User: The target is a four helix bundle protein from Gemmatimonadota: MADFKKLRVWKKAHALALNADRVAASIRNAAHKPLRSQLNRAAMSIPTNIVEGRGKRTDRDFARYLGYALGSACELEYHIIVAHDVGAIPEPDFDALMRQVVDIKRMLHGLIDRLSEQ

The starting nanobody, numbered sequentially, is: QVQLQESGGGLVQAGGSLRLSCAASGSTSSINTMGWYRQAPGKEREQVAGILPSGITYYADSVKGRFTISRDNDTVYLQMNSLKPEDTAVYYCAASDDEFAVGEEDYDYWGQGTQVTVSS

Here is the predicted structure of the unmutated complex.
């Protein structure tokens, strides 16, 4: 039986979701409440889609859910950029989150490509 | 702690074949994905082939149809047919605890490398 916990991309997506939650919690300005909520949602959606895809019976379905995870990673990347540009998060948090999400996007692209070569 | 040892490299004429072997030892229960990388002089190390615990294999475009990766327990092989001078490189065995290692940075264990030289 497939075990999502043996996927490094899941381990990294889980760590990103936890780091994004910590950073979002530091956003205190009420004007940024919708941004905080969207950042958490996008970040959690990445590992959630990986887990759901790993449970599918076919490589085709797995790749489809990895595509959903990649879409969520792109959304999170945008929210991180906005949060930085409006001054809601400091430079060190922006840098750390950006490195994590870019790495996860690289891994998701690679997995999707490998599954398509079958 | 895992150790990887390559063998089977050497000098071969263009059009020839070689079979590389890589034996893993130590804490091998942590190994899931295995693969082969190569580095030619003055170039960056590049992926050649990989094999997942599921048995799925993948290859660089430059070697498709000529190279075959296979695995027997903790030993991975690379059968290299129709060799070209452009295949000349140091070939490295690599292993990861990831069930789906994608890029070079996702591999935790590396062999010392074995030289493959293809003369024209």
């Amino acid at each position: 039986m497939a075990d999502f916990k043996k996927l490094r991309v899941w381990k990294k997506a889980h760590a990103l979701a936890l780091n994004a939650d910590r950073v979002a919690a530091s956003i205190r300005n009420a004007a940024h409440k919708p941004l905080r909520s969207q950042l958490n949602r996008a970040a959690m959606s990445i590992p959630t889609n990986i887990v759901e895809g790993r449970g599918k019976r076919t490589d085709r379905d797995f790749a489809r859910y990895l595509g959903y995870a990649l879409g969520s990673a792109c959304e999170l990347e945008y929210h991180i950029i906005v949060a930085h540009d409006v001054g809601a998060i400091p430079e060190p948090d922006f840098d750390a989150l950006m490195r994590q999400v870019v790495d996860i996007k690289r891994m998701l692209h690679g997995l999707i490509d490998r599954l398509s070569e079958q | 702690q895992v150790q990887l040892q390559e063998s089977g490299g050497g000098l071969v004429q263009a059009g020839g074949s070689l079979r590389l072997s890589c034996a893993a030892s130590g804490s091998t229960s942590s190994i899931n994905t295995m693969g082969w990388y190569r580095q030619a002089p003055g170039k960056e190390r590049e992926q050649v082939a990989g094999i997942l615990p599921s048995g799925i294999t993948y290859y660089a475009d430059s070697v498709k149809g000529r190279f075959t990766i296979s695995r027997d327990n903790d030993t991975v092989y690379l059968q290299m047919n129709s060799l070209k001078p452009e295949d000349t490189a140091v070939y490295y065995c690599a292993a990861s605890d990831d069930e789906f290692a994608v890029g070079e940075e996702d591999y935790d264990y590396w062999g010392q490398g074995t030289q493959v030289t293809v003369s024209s």

All structures and binding effects here are computed, and only experiments could confirm them. What would you expect from F100->Y in the binder?

Expert: Expect weaker binding, likely. This adds a hydroxyl in CDR3, but neither version is placed reliably on the target, so contacts offer no explanation.

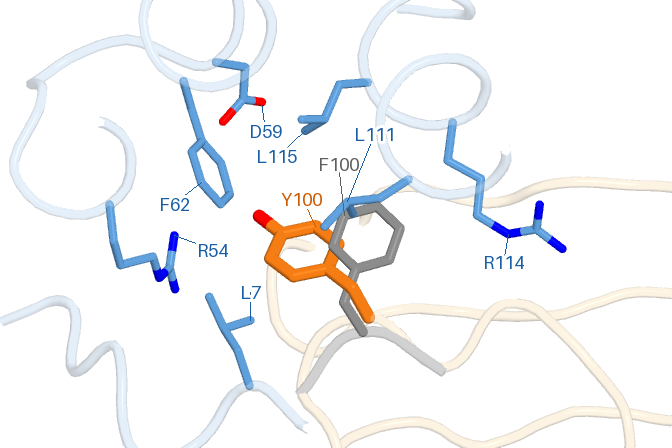
F100->Y near target L7, F62 and L111, with the old side chain gray, the new one orange and target residues blue. In every panel, a dashed line is a polar contact in that particular model; the discussion ignores those that don't recur across predictions.

User: Rate D97->E + E99->Y.

Expert: Harmful, most likely. CDR3 has one acid lengthened and another made aromatic, and its placement remains too uncertain to say why that hurts.

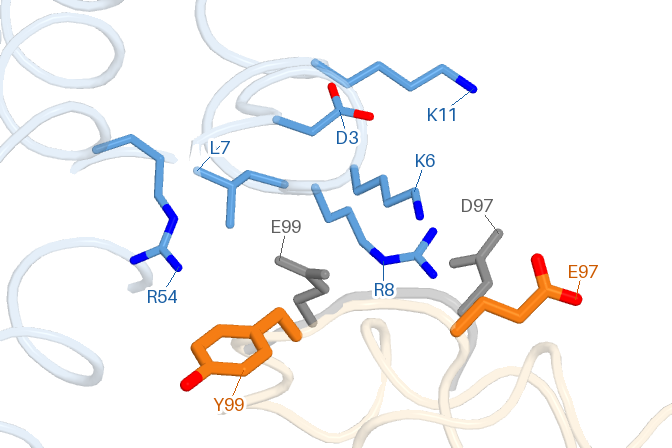
D97->E + E99->Y near target K6, R8 and R54.

User: Would D98->S + V102->F make the complex more or less stable?

Expert: Less stable, by prediction. CDR3 loses a charge and gains a ring, again without a dependable binding mode to interpret.

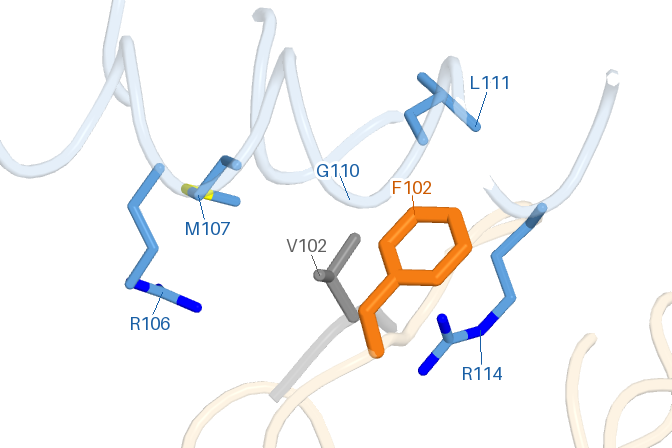
V102->F near target G110, L111 and R114.

User: Does D106->E compromise recognition?

Expert: No, predicted recognition improves, and a defined complex emerges. In CDR3, E106 forms a salt bridge with target R106, packs against M107 and hydrogen-bonds through its backbone to R8. The longer acid may reach more comfortably. This variant becomes the incumbent.

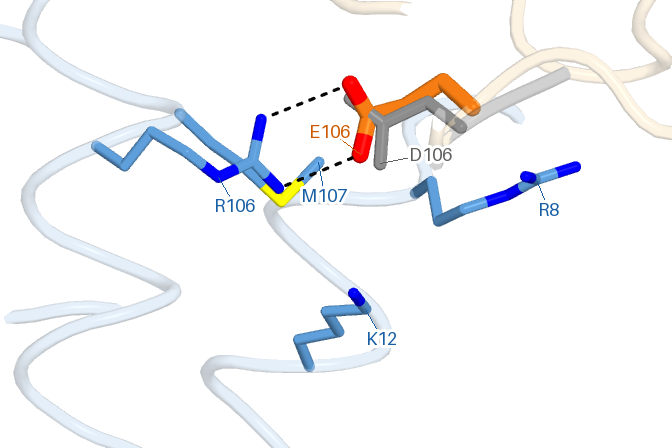
D106->E near target R8, R106 and M107.

User: What would you expect from G103->W?

Expert: Expect much weaker binding. The CDR3 glycine only grazes target R106, and with tryptophan the modelled placement becomes unreliable. The surrounding loops, as they stand, may not accommodate the ring.

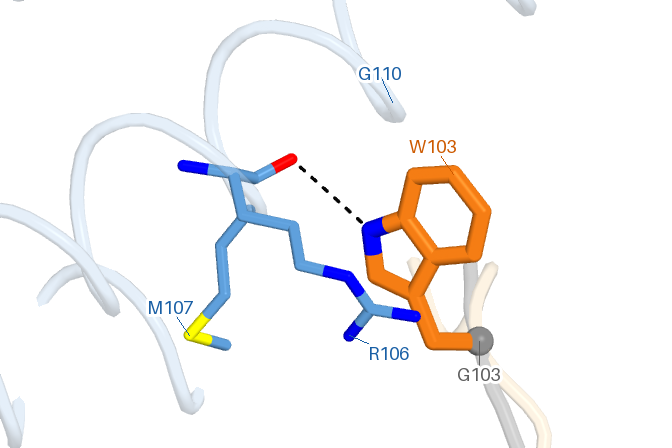
G103->W near target R106, M107 and G110.

User: Rate Y58->D.

Expert: Very harmful, most likely. The CDR2 tyrosine rests against target R114, while the aspartate variant finds no clear binding mode. A ring may suit that arginine better than a short acid does.

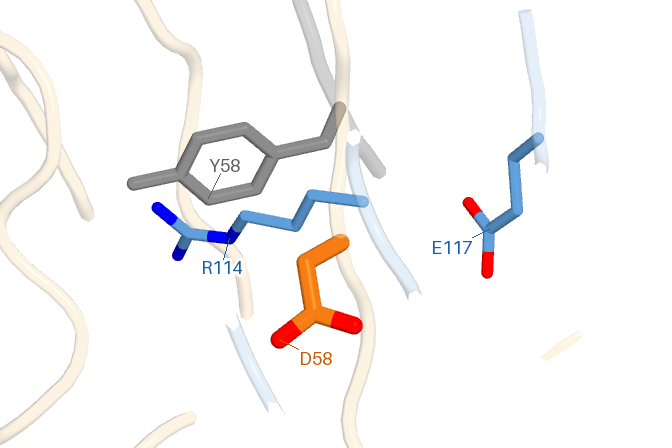
Y58->D near target R114 and E117.

User: Would L52->F + Y58->H + G103->W leave the complex more or less stable?

Expert: More stable in the model, making this the incumbent. In CDR2, F52 reaches target L111 and R114 where leucine had no lasting contact, and H58 adds a hydrogen bond while still packing on R114. W103 lies against target R106 and G110, hydrogen-bonding to the R106 backbone. Binder I56 and V102 gain packing, although E99 leaves target K6 and F100 leaves R114. Since G103->W alone hurts, its effect apparently depends on the CDR2 changes.

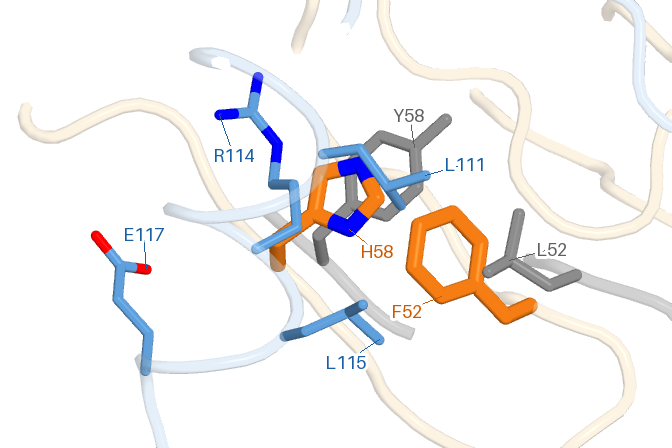
L52->F + Y58->H near target L111, R114 and L115.

User: Does S54->H + I56->L compromise recognition?

Expert: No, computed recognition improves, and both CDR2 substitutions are kept. Where serine only brushes target D59, H54 packs and hydrogen-bonds, as suits a donor beside an acid. Residue 56 moves from target D59 to L115 and Q118, plausibly better company for a hydrophobic side chain. Binder F52 loses target L111, and H58 loses its hydrogen bond.

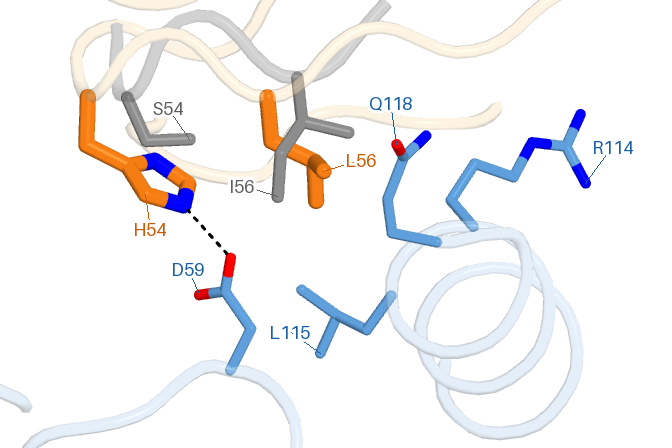
S54->H + I56->L near target D59, L115 and Q118.

User: What would you expect from S96->Y + E105->K?

Expert: Expect much weaker binding, with no trustworthy placement. In CDR3, binder S96 skims target R8 and E105 forms a salt bridge with target R106. Lysine could repel that arginine, though the bulky tyrosine may contribute too.

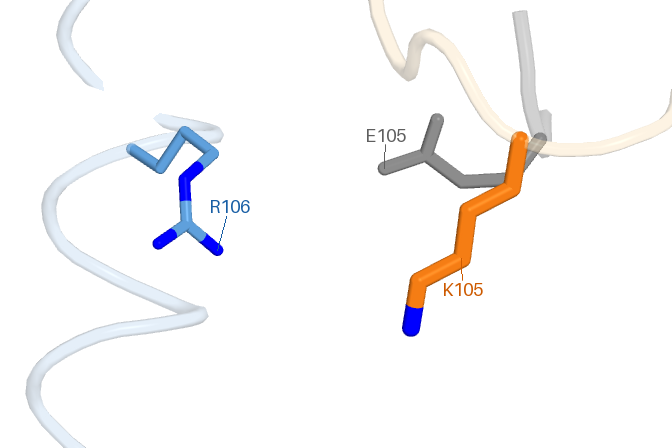
E105->K near target R106.

User: Rate H58->Q + V102->W + E106->Q.

Expert: Very harmful, most likely, and the complex becomes ill-defined. The binder gives up a ring against target R114, a compact valine against G110, L111 and R114, and an acid beside R8 and M107. Crowding by tryptophan is plausible, but the effects cannot be separated.

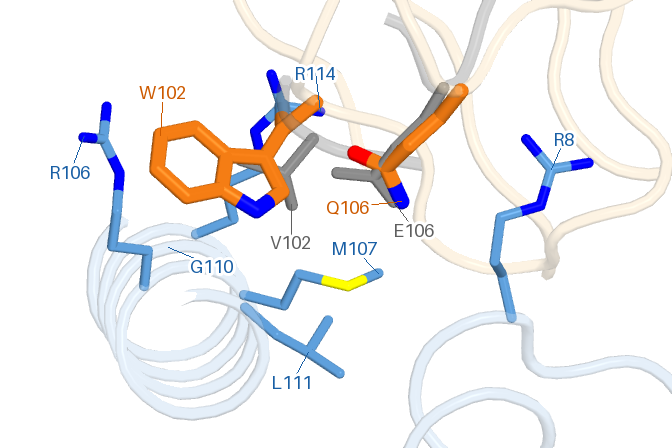
V102->W + E106->Q near target R8, M107, G110 and R114.

User: Would F100->L + W103->D + E105->D make the complex more or less stable?

Expert: Less stable, by prediction. L100 keeps the phenylalanine's contacts with target L7, R54, F62 and L111 but misses L115. Binder D103 trades the tryptophan's hydrogen bond and G110 packing for a salt bridge with target R106. Binder D105 keeps its bridge but approaches the target's own D103. Lost packing and repulsion may outweigh the gains.

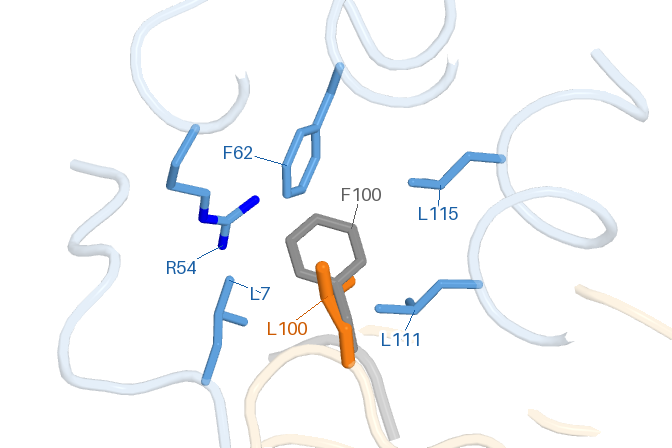
F100->L near target L7, F62, L111 and L115.

User: Does D98->Q compromise recognition?

Expert: Yes, predicted recognition suffers. Both CDR3 residues pack on target R8 and hydrogen-bond to its backbone. Binder E99 and W103 gain contacts, while D97 loses its salt bridge with R8. Removing negative charge at 98, in this basic region, may be the cost.

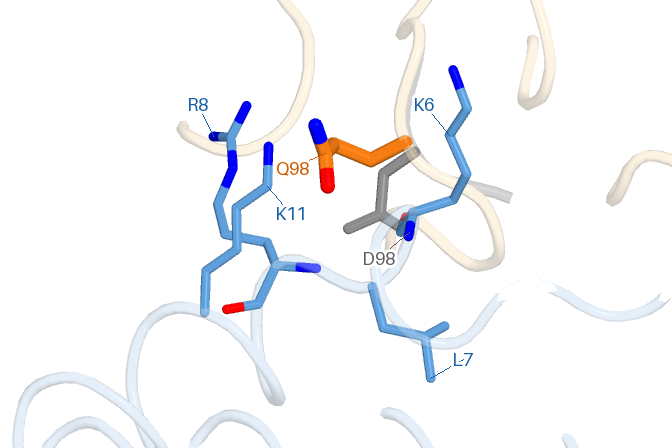
D98->Q near target K6, R8 and K11.

User: What would you expect from F100->R?

Expert: Expect weaker binding, likely. Arginine still touches target L7 and L111, but loses F62 and L115 and brings positive charge near R54. This largely hydrophobic site seems to prefer an uncharged ring.

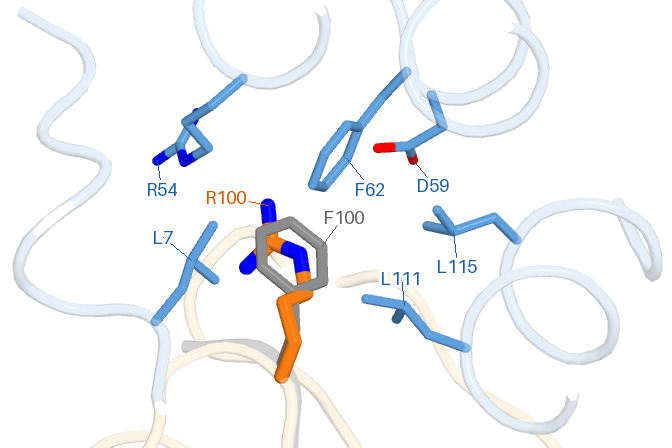
F100->R near target L7, R54, F62 and L111.

User: Rate V102->E + E105->W + E106->Q.

Expert: Very harmful, most likely, leaving no reliable placement. A charge replaces the valine that packs on target L111, the acid paired with target R106 disappears, and binder E106 is neutralized. Any of these could matter.

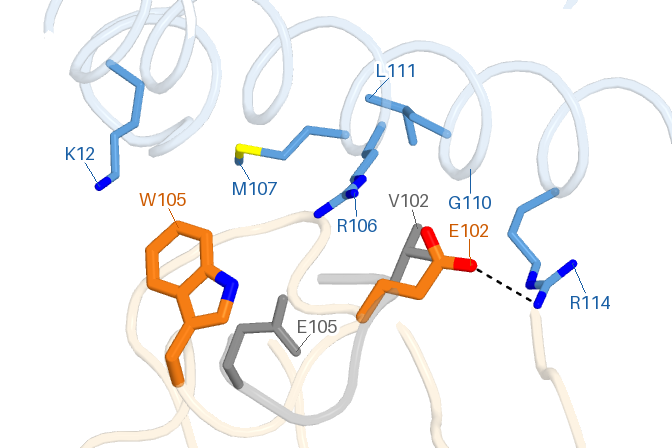
V102->E + E105->W near target R106, L111 and R114.

User: Would T57->N + E105->Y make the complex more or less stable?

Expert: Far less stable in the model. CDR2 residue 57 loses its backbone hydrogen bond to target Q118. Y105 hydrogen-bonds to target D103, which probably cannot replace the glutamate's salt bridge with R106, though either substitution could be responsible.

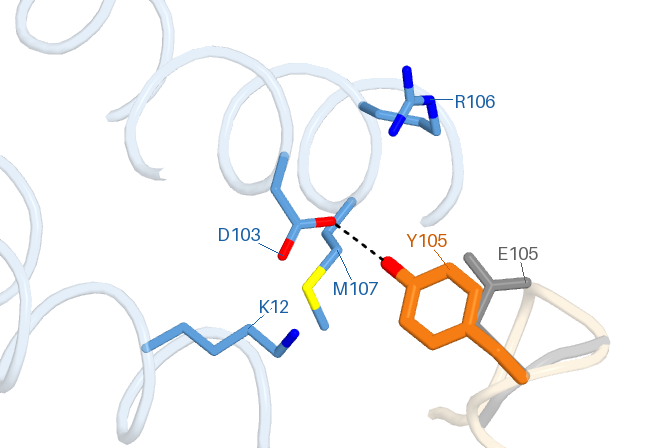
E105->Y near target D103 and R106.

User: Does F100->Y compromise recognition in the current incumbent?

Expert: No, predicted recognition is essentially unaffected, unlike in the starting design. Tyrosine preserves the packing on target L7, R54, F62, L111 and L115, and its hydroxyl gains no partner. The incumbent keeps F100.

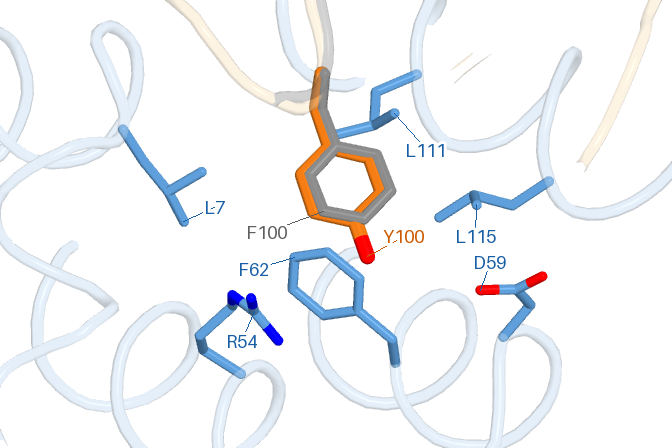
F100->Y near target L7, R54, F62 and L115.

User: What would you expect from T33->S + P53->A?

Expert: Expect stronger binding, probably, so both are kept. Neither position, in CDR1 and CDR2 respectively, contacts the target consistently before or after. Binder F52, however, now packs on target L111 and L115, suggesting that the smaller residues let CDR2 settle closer.

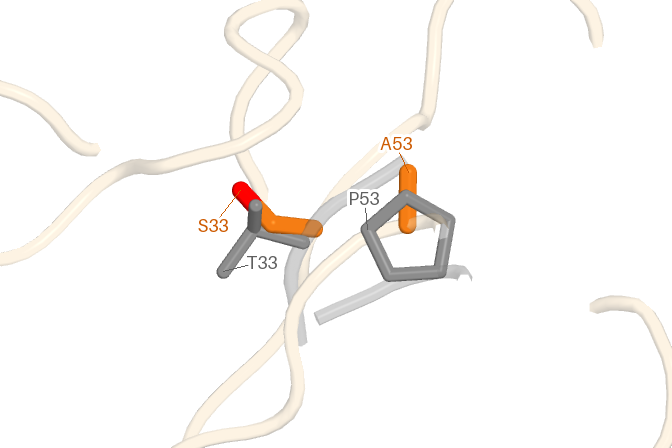
T33->S + P53->A, with no target residue close enough to be drawn.

User: Rate F52->Y.

Expert: Neutral, most likely, so F52 stays. Tyrosine hydrogen-bonds to target R114 but gives up L111 and L115. Binder H58 and E99 gain hydrogen bonds, while H54, F100 and V102 lose some packing. The polar gains seem to offset the losses.

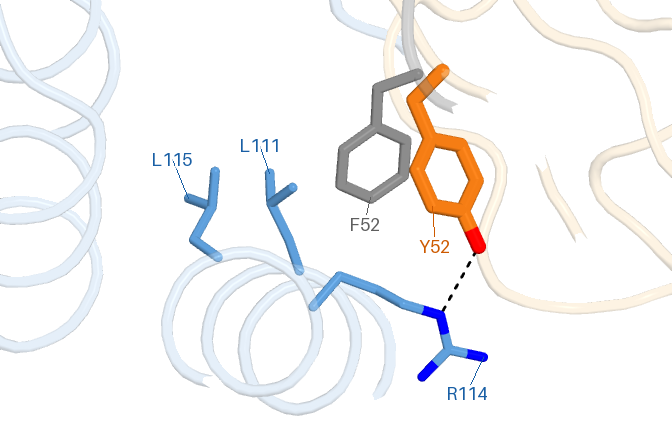
F52->Y near target L111, R114 and L115.

User: Would D97->E make the complex more or less stable?

Expert: More stable, by prediction, and it is kept. The aspartate forms a salt bridge with target R8, whereas the glutamate has no persistent target contact, so the contacts do not explain the gain.

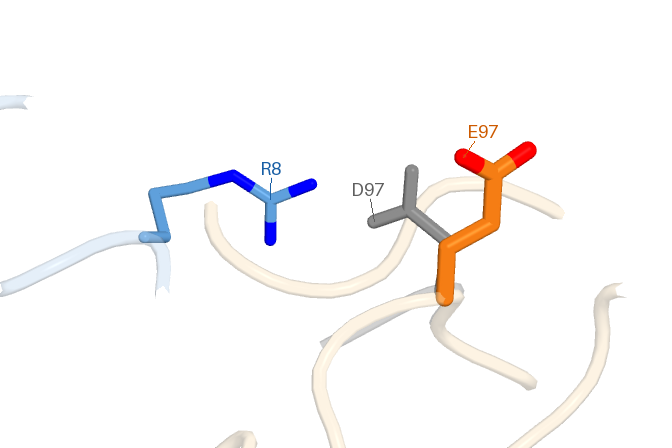
D97->E near target R8.

User: Which design is best overall?

Expert: That last variant, with a confidently modelled interface and far better predicted binding than the start. It carries T33->S + L52->F + P53->A + S54->H + I56->L + Y58->H + D97->E + G103->W + D106->E: QVQLQESGGGLVQAGGSLRLSCAASGSTSSINSMGWYRQAPGKEREQVAGIFAHGLTHYADSVKGRFTISRDNDTVYLQMNSLKPEDTAVYYCAASEDEFAVWEEEYDYWGQGTQVTVSS

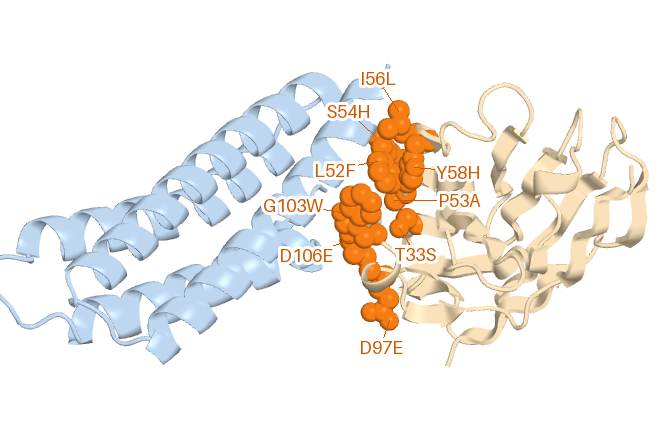
The final complex, with the target pale blue, the binder pale orange and side chains that differ from the start as orange spheres.

User: What does this target want from a binder?

Expert: The predictions favor hydrophobic packing flanked by acids. Binder F100 covers target L7, F62, L111 and L115, and needs an uncharged ring. Binder F52, L56 and a compact V102 extend that packing along the target's last helix, while W103 covers G110 when CDR2 is compatible. A ring at binder 58 suits target R114, which also hydrogen-bonds to framework Q47, and a donor such as binder H54 suits target D59. Small residues at binder 33 and 53 appear helpful together.

Around the edge, binder D98, E106 and D108 meet target R8, E99 pairs with R54, and E105 with R106. The predictions disfavor arginine at binder 100, aspartate at 58 and glutamine at 98. Removing the acid at 105 or 106 and replacing V102 also look risky, although those changes appear only in combinations.